Student: The target is a DUF835 domain-containing protein from Halolamina: MSFSVEMGLGLAPESEQGVSSRAASRTESATALQPGAQTLLTMPSMSTGLSHLPDAAGENLLVVSPWAPSRVESALRDHELPVGNCGLIPVNGSPVTYDGPLWTTDAVPPSDLTGLSMRYCEAMRHVEPGEGWVLIDNAQVLLMYADDERVGRLLGRLTQQAREREVTGVLAVDRGAVAMETLARLRNLVDAVVER

The starting minibinder is: DELEREVRREAREAGMSDEILEAIRELFRLVEGSSEETRREVADWARRALREAGDEEAARRKLRNAAFLVAVDGPEGFLDFIRRRR

Predicted complex (target, then binder):
């Protein structure tokens, strides 16, 4: 049955198992355990934040990623995140055609920060307040196309929108791809930091 | 690959660490199936990145970001990035 596919993301709020709360609390305050908490995830090269999400995120998940949609679909399946409950905003300079089951917006060039903000705002309407999740994956890619201040302002707006909607957010970056001062700025946008 | 060896030689002559040499190897592994023209443009970019970085950490980040972009956009996506930014 695919009622949730017809309505976009999420069918029911069955994700209340607290699967990720321990990981978030190891590095930050108890505030990071609430719906709407924003977490900075630093990770190794060529990784995806999808591998670090709890099962609860799979009930209603918006992904922003530079990966091709078919690759994101595969990763969702590999990590047992139901594709029918997920949506994707591809951030890609060389988009390819995708006709699979993952709900996907038109791709946004990584240089188009305004376009990304608009797509994010539109897609966030399909993310359930108080229960849904958003992953901004491999966000360091944006720093290749715009300076730290512009990217920081964008990511600040995106994380704040999720926070205000009580959508739990993960901002994932390749630890080695970001200068220390830039990483410090990103830490200021979130409520918790997790290093993997 | 001869282009990769030349870039690594230049990096070694500039006193770059083995970590930089490995980052160069990884970048060229990702483009090894590409045309010689594509590999040559990657080599030219890598040489410029090494000369323009202010220190090894900056060079490492540039090479790491390039490898990531090749992995997600393909060699042609990286060429488009190179050509637009000169």
């Amino acid at each position: 049955m695919s009622f949730s596919v017809e309505m976009g993301l999420g069918l029911a709020p069955e994700s209340e198992q607290g699967v990720s709360s321990r990981a978030a609390s190891r590095t930050e305050s108890a505030t990071a355990l609430q719906p709407g908490a924003q977490t900075l995830l630093t990770m190794p090269s060529m990784s995806t934040g999808l591998s670090h999400l709890p099962d609860a995120a799979g009930e209603n998940l918006l992904v922003v990623s530079p990966w091709a949609p078919s690759r994101v679909e595969s990763a969702l399946r590999d990590h047992e995140l139901p594709v029918g409950n997920c949506g994707l905003i591809p951030v890609n300079g060389s988009p390819v055609t995708y006709d699979g089951p993952l709900w996907t917006t038109d791709a946004v060039p990584p240089s188009d920060l305004t376009g990304l903000s608009m797509r994010y705002c539109e897609a966030m309407r399909h993310v359930e307040p108080g229960e849904g999740w958003v992953l901004i994956d491999n966000a360091q890619v944006l720093l290749m196309y715009a300076d730290d201040e512009r990217v920081g302002r964008l990511l600040g707006r995106l994380t704040q929108q999720a926070r205000e909607r009580e959508v739990t957010g993960v901002l994932a970056v390749d630890r080695g791809a970001v200068a220390m001062e830039t990483l410090a700025r990103l830490r200021n946008l979130v409520d918790a930091v997790v290093e993997r | 690959d001869e282009l990769e060896r030349e870039v690594r030689r230049e990096a070694r002559e500039a006193g770059m660490s083995d970590e930089i040499l490995e980052a160069i190897r990884e970048l060229f592994r990702l483009v090894e199936g590409s045309s010689e023209e594509t590999r040559r443009e990657v080599a030219d970019w890598a040489r410029r990145a090494l000369r323009e970085a202010g220190d090894e950490e900056a060079a490492r980040r540039k090479l790491r970001n390039a490898a990531f972009l090749v992995a997600v956009d393909g060699p042609e996506g990286f060429l488009d990035f190179i050509r637009r930014r000169r």

Tutor: All structures and effects discussed here are a structural model's predictions, plausible but unverified by measurement.

Student: What does Asp73→Met do, in the binder's fourth helix?

Tutor: Predicted affinity falls sharply. Asp73 only grazes the target's Asn92, Gly93, Ser94 and Tyr145, yet with methionine the binder has no reliable placement. A hydrophobic chain may be a poor match for this largely polar patch.

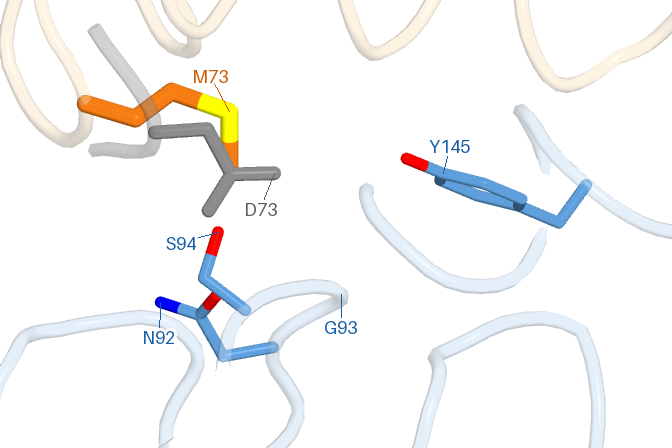
Asp73→Met near target Asn92, Gly93, Ser94 and Tyr145, with the old side chain gray, the new one orange and target residues blue. Here and below, any dashes link polar atoms that lie close in one sampled model; a bond that most other predictions lack is treated as absent in the text.

Student: And Asn65→Phe, in the same helix?

Tutor: That variant is predicted to bind far worse. Asn65 rests against target Met144 and hydrogen-bonds to the backbone of target Ala177. Phenylalanine is bulkier and cannot make that bond, which may be why the docking becomes uncertain.

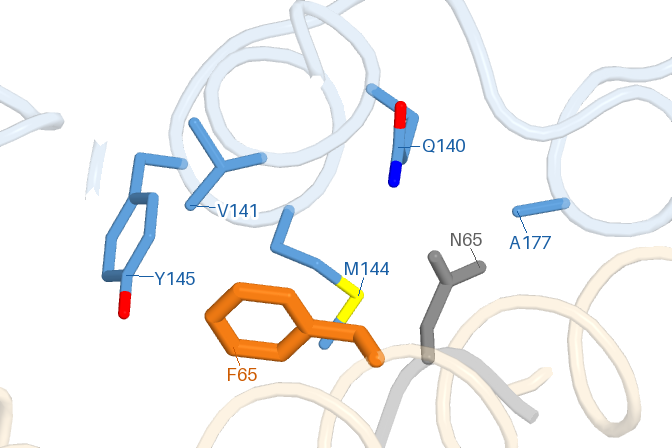
Asn65→Phe beside target Met144 and Ala177.

Student: What about Arg85→Trp, in the loop at the binder's C-terminus?

Tutor: Predicted affinity is about the same. Arginine's hydrogen bond to the target's Met144 backbone gives way to tryptophan packing against target Ser111 and Tyr145, perhaps an even trade. The starting design remains the template, the sequence on which mutations are made.

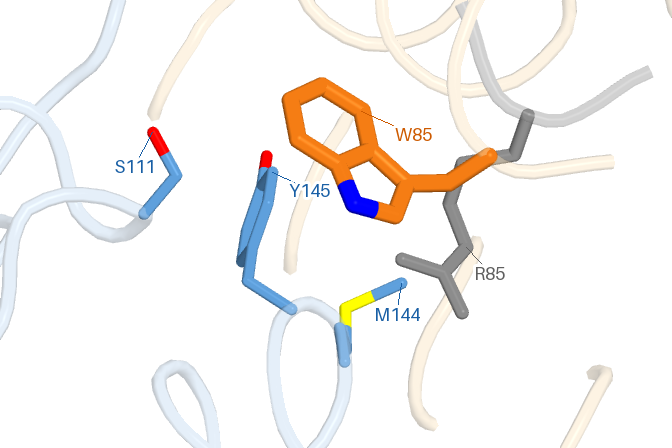
Arg85→Trp with target Ser111, Met144 and Tyr145.

Student: How does Leu69→Met fare, in the fourth helix?

Tutor: Predicted affinity is much lower. Leu69 sits against target Met144, and the variant finds no convincing fit. Both side chains are hydrophobic, so leucine's compact, branched shape may be what matters.

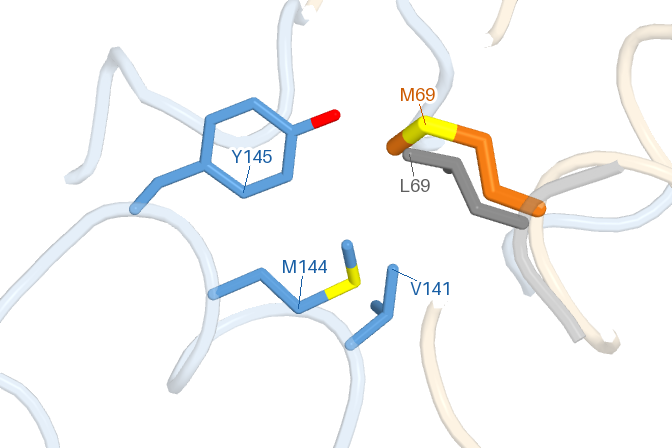
Leu69→Met near target Val141, Met144 and Tyr145.

Student: And a ring there, Leu69→Tyr?

Tutor: This too is predicted to bind much worse. Where leucine meets target Met144, tyrosine leaves the whole arrangement in doubt. Its larger ring and polar hydroxyl probably fit this hydrophobic spot badly, and the template keeps leucine.

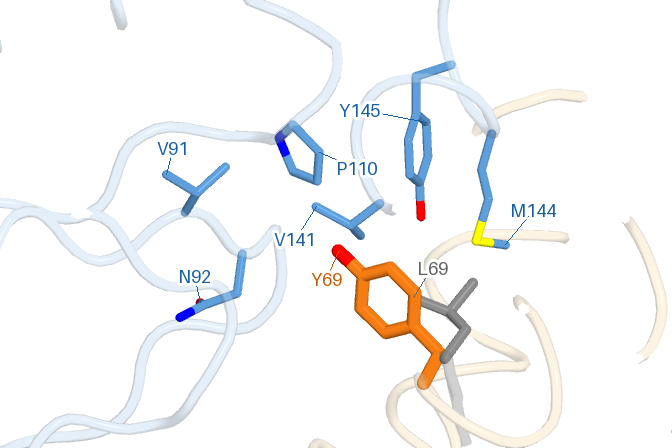
Leu69→Tyr among target Asn92, Pro110, Val141, Met144 and Tyr145.

Student: What happens next door with Phe68→Met?

Tutor: Predicted affinity falls steeply. Phe68 lies against the target's Pro66, Asn138 and Val141, whereas the methionine variant cannot be placed with confidence. A flexible chain may be unable to replace the broad, rigid face of the ring.

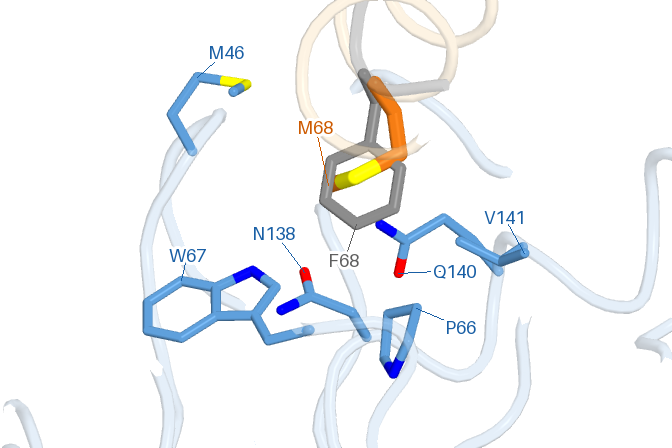
Phe68→Met facing target Pro66, Asn138 and Val141.

Student: What does Leu30→Pro do, over in the binder's second helix?

Tutor: It leaves predicted affinity essentially unchanged. Leu30 just brushes target Met46. Proline makes no lasting contact, while binder Phe68 now reaches Met46. Proline often disrupts helices, but no penalty shows here. The mutation is not kept.

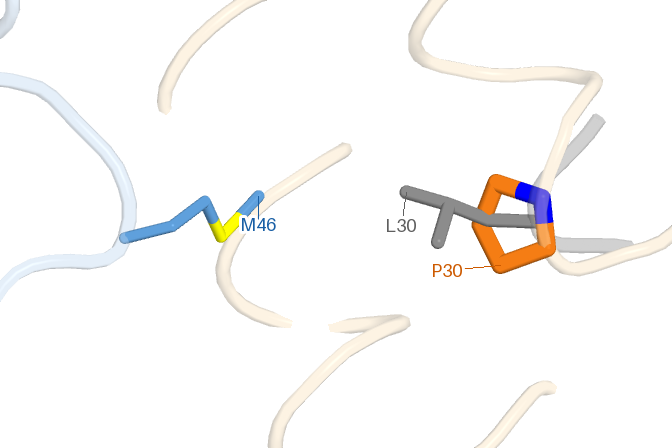
Leu30→Pro near target Met46.

Student: And Ala71→Ser, back in the fourth helix?

Tutor: The variant is predicted to bind about as well as the template, which stays as it is. Alanine and serine both nestle against target Met46, so this contact seems to tolerate a small hydroxyl without profiting from it.

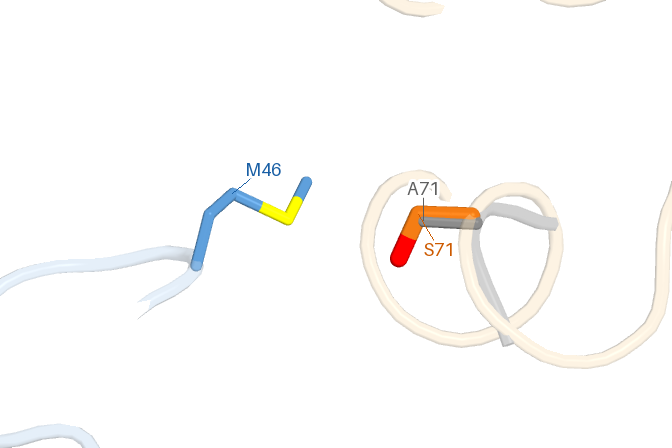
Ala71→Ser beside target Met46.

Student: What about Arg61→Tyr, earlier in that helix?

Tutor: Predicted affinity is far lower. Arg61 runs along the target's Ala177, Val178 and Ala179, and tyrosine misses Ala179. Binder Arg64 also stops packing against target Ser45 and Asp174, although the backbone of binder Ala71 gains a hydrogen bond to target Arg71. The stiff ring may shift the helix in a way that flexible arginine does not.

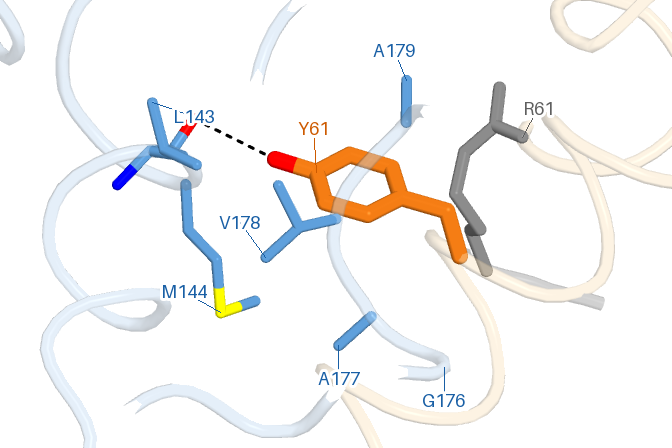
Arg61→Tyr alongside target Ala177, Val178 and Ala179.

Student: How does Asp73→Thr compare with the template?

Tutor: It is predicted to bind worse. Aspartate's faint contacts with the target's Asn92–Ser94 loop and Tyr145 disappear, and threonine forms nothing steady in their place. It is polar but short and uncharged, suggesting that polarity alone is not enough here.

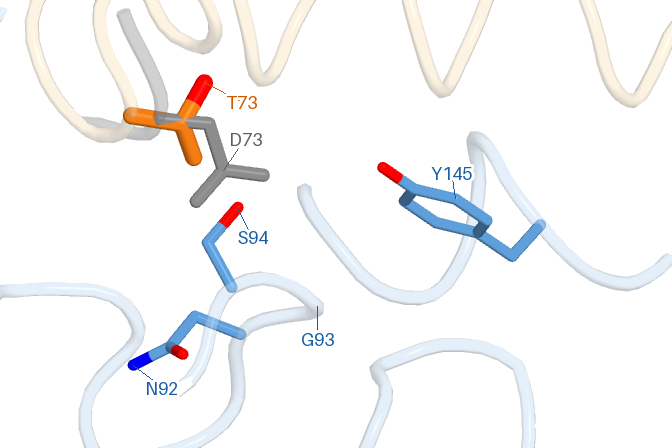
Asp73→Thr near target Asn92, Gly93, Ser94 and Tyr145.

Student: What does Phe81→Tyr do, in the binder's fifth helix?

Tutor: Predicted affinity rises. Tyrosine preserves the ring's packing against target Met144 and Tyr145 and adds a hydrogen bond to the Met144 backbone. Binder Phe68 and Ala71 also pick up contact with target Trp67. The new hydroxyl plausibly anchors a ring that is already well placed. This variant becomes the template.

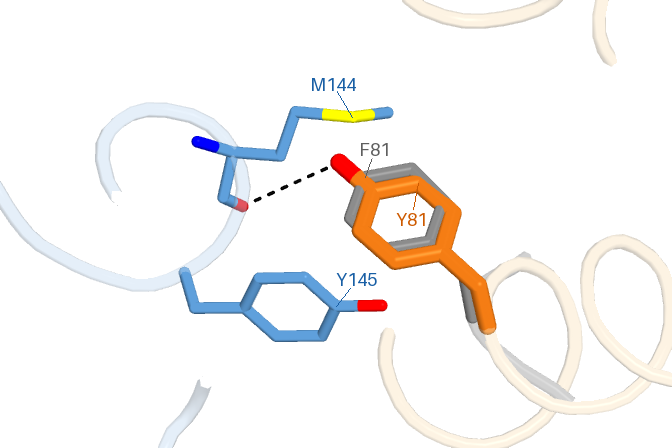
Phe81→Tyr beside target Met144 and Tyr145.

Student: And Leu69→Met, now with Tyr81 in place?

Tutor: Again, predicted affinity falls a long way. Leucine leans on target Met144, while methionine yields no dependable complex. Tyr81 apparently does not relax the preference for leucine's shape.

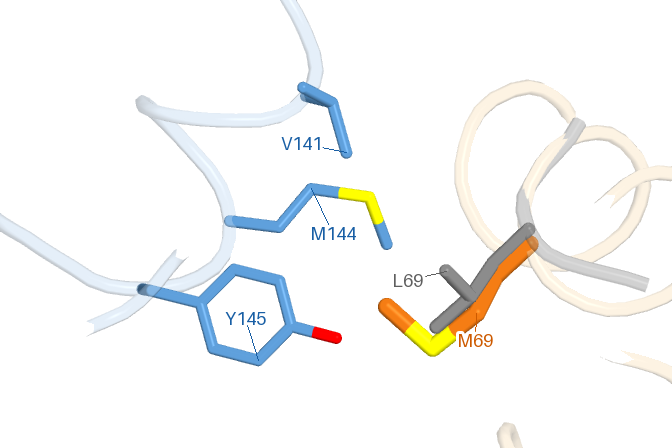
Leu69→Met on the Tyr81 template, near target Val141, Met144 and Tyr145.

Student: What about Phe68→Leu?

Tutor: The variant is predicted to bind far worse. In this template, Phe68 touches target Pro66, Trp67, Asn138 and Val141. Leucine retains only Val141 and adds target Gln140. Elsewhere, binder Arg64 loses its packing with target Asp174, binder Asn65 its hydrogen bond to target Ala177, and binder Ala71 its contact with target Met46. The ring therefore seems to help seat the entire helix.

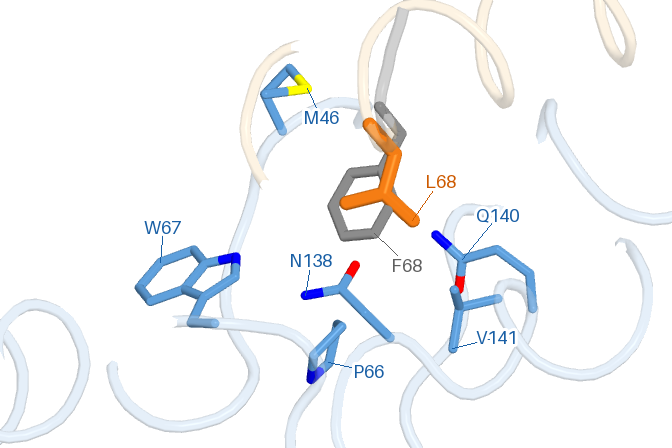
Phe68→Leu among target Pro66, Trp67, Asn138, Gln140 and Val141.

Student: How does Asp73→Glu fare?

Tutor: Predicted affinity is higher. Aspartate hardly reaches target Asn92, Gly93 and Ser94. Glutamate settles against them, hydrogen-bonding to the backbones of Gly93 and Ser94 and to the Ser94 side chain. The backbone of binder Val72 also gains a hydrogen bond to target Asn92. The extra methylene probably brings the carboxylate within reach of the loop, and neither methionine nor threonine offers that group. Glu73 joins Tyr81 in the template.

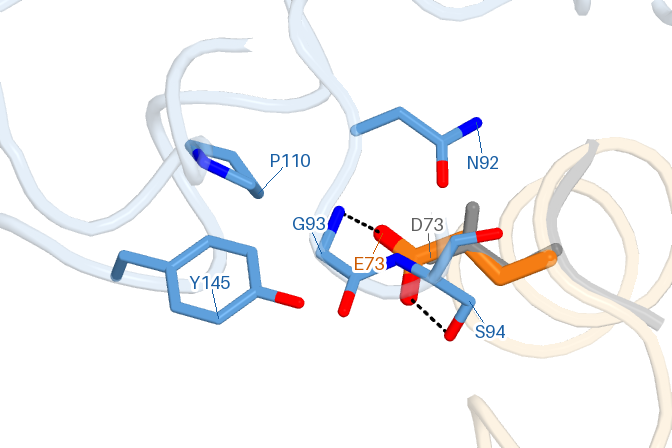
Asp73→Glu beside target Asn92, Gly93 and Ser94.

Student: And Phe68→Glu?

Tutor: Predicted affinity is much lower. Phenylalanine's packing against target Pro66, Trp67, Asn138 and Val141 is replaced by no trustworthy binding mode. Like methionine and leucine, glutamate lacks the ring, and a charge is likely costly in this mostly nonpolar patch.

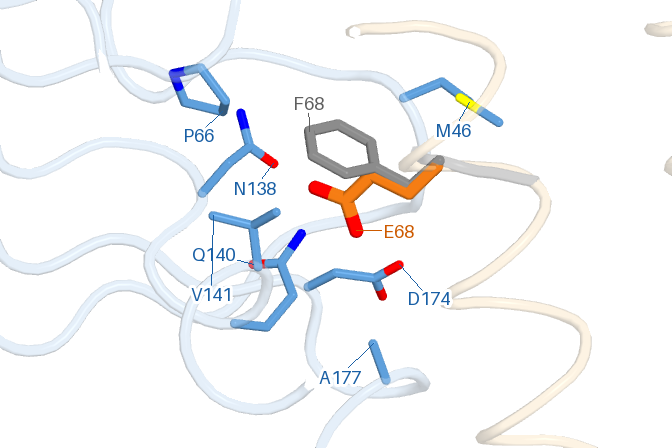
Phe68→Glu laid onto the template's pose, near target Pro66, Asn138 and Val141.

Student: Which design comes out best overall?

Tutor: The one carrying Asp73→Glu/Phe81→Tyr. It is predicted to bind far better than the starting design, and its interface is modelled with confidence. Its sequence is: DELEREVRREAREAGMSDEILEAIRELFRLVEGSSEETRREVADWARRALREAGDEEAARRKLRNAAFLVAVEGPEGFLDYIRRRR

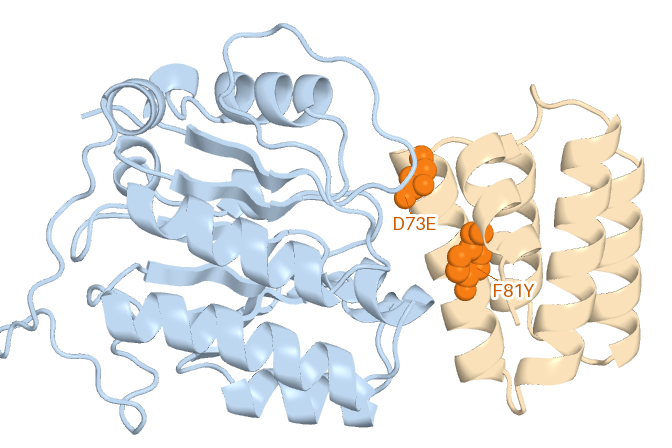
The whole final complex, with the target pale blue, the binder pale orange and the side chains from Asp73→Glu/Phe81→Tyr as orange spheres.

Student: So what does this target want from a binder?

Tutor: The predictions favor an interface carried by the binder's fourth helix. Its hydrophobic center pairs aromatic Phe68 with target Pro66, Trp67 and Val141, and branched Leu69 with target Met144. Nearby, binder Ala71 and Val72 together cover target Met46, Pro66 and Trp67.

Polar side chains flank that center. Long, flexible Arg61 follows the target's Ala177–Ala179 stretch, Arg64 forms a salt bridge with target Asp174, and Arg60 and Asn65 hydrogen-bond to the target backbone at Gly176 and Ala177, respectively. No variant tests binder positions 60, 64 or 72.

The predicted gains come from reaching more of the target's backbone, with glutamate at binder position 73 and tyrosine at 81. The mutations at binder positions 30, 71 and 85 make little difference. The predictions argue against removing the ring at 68, putting aromatics at 61 or 65, trading Leu69 for methionine or tyrosine, and giving up the carboxylate at 73.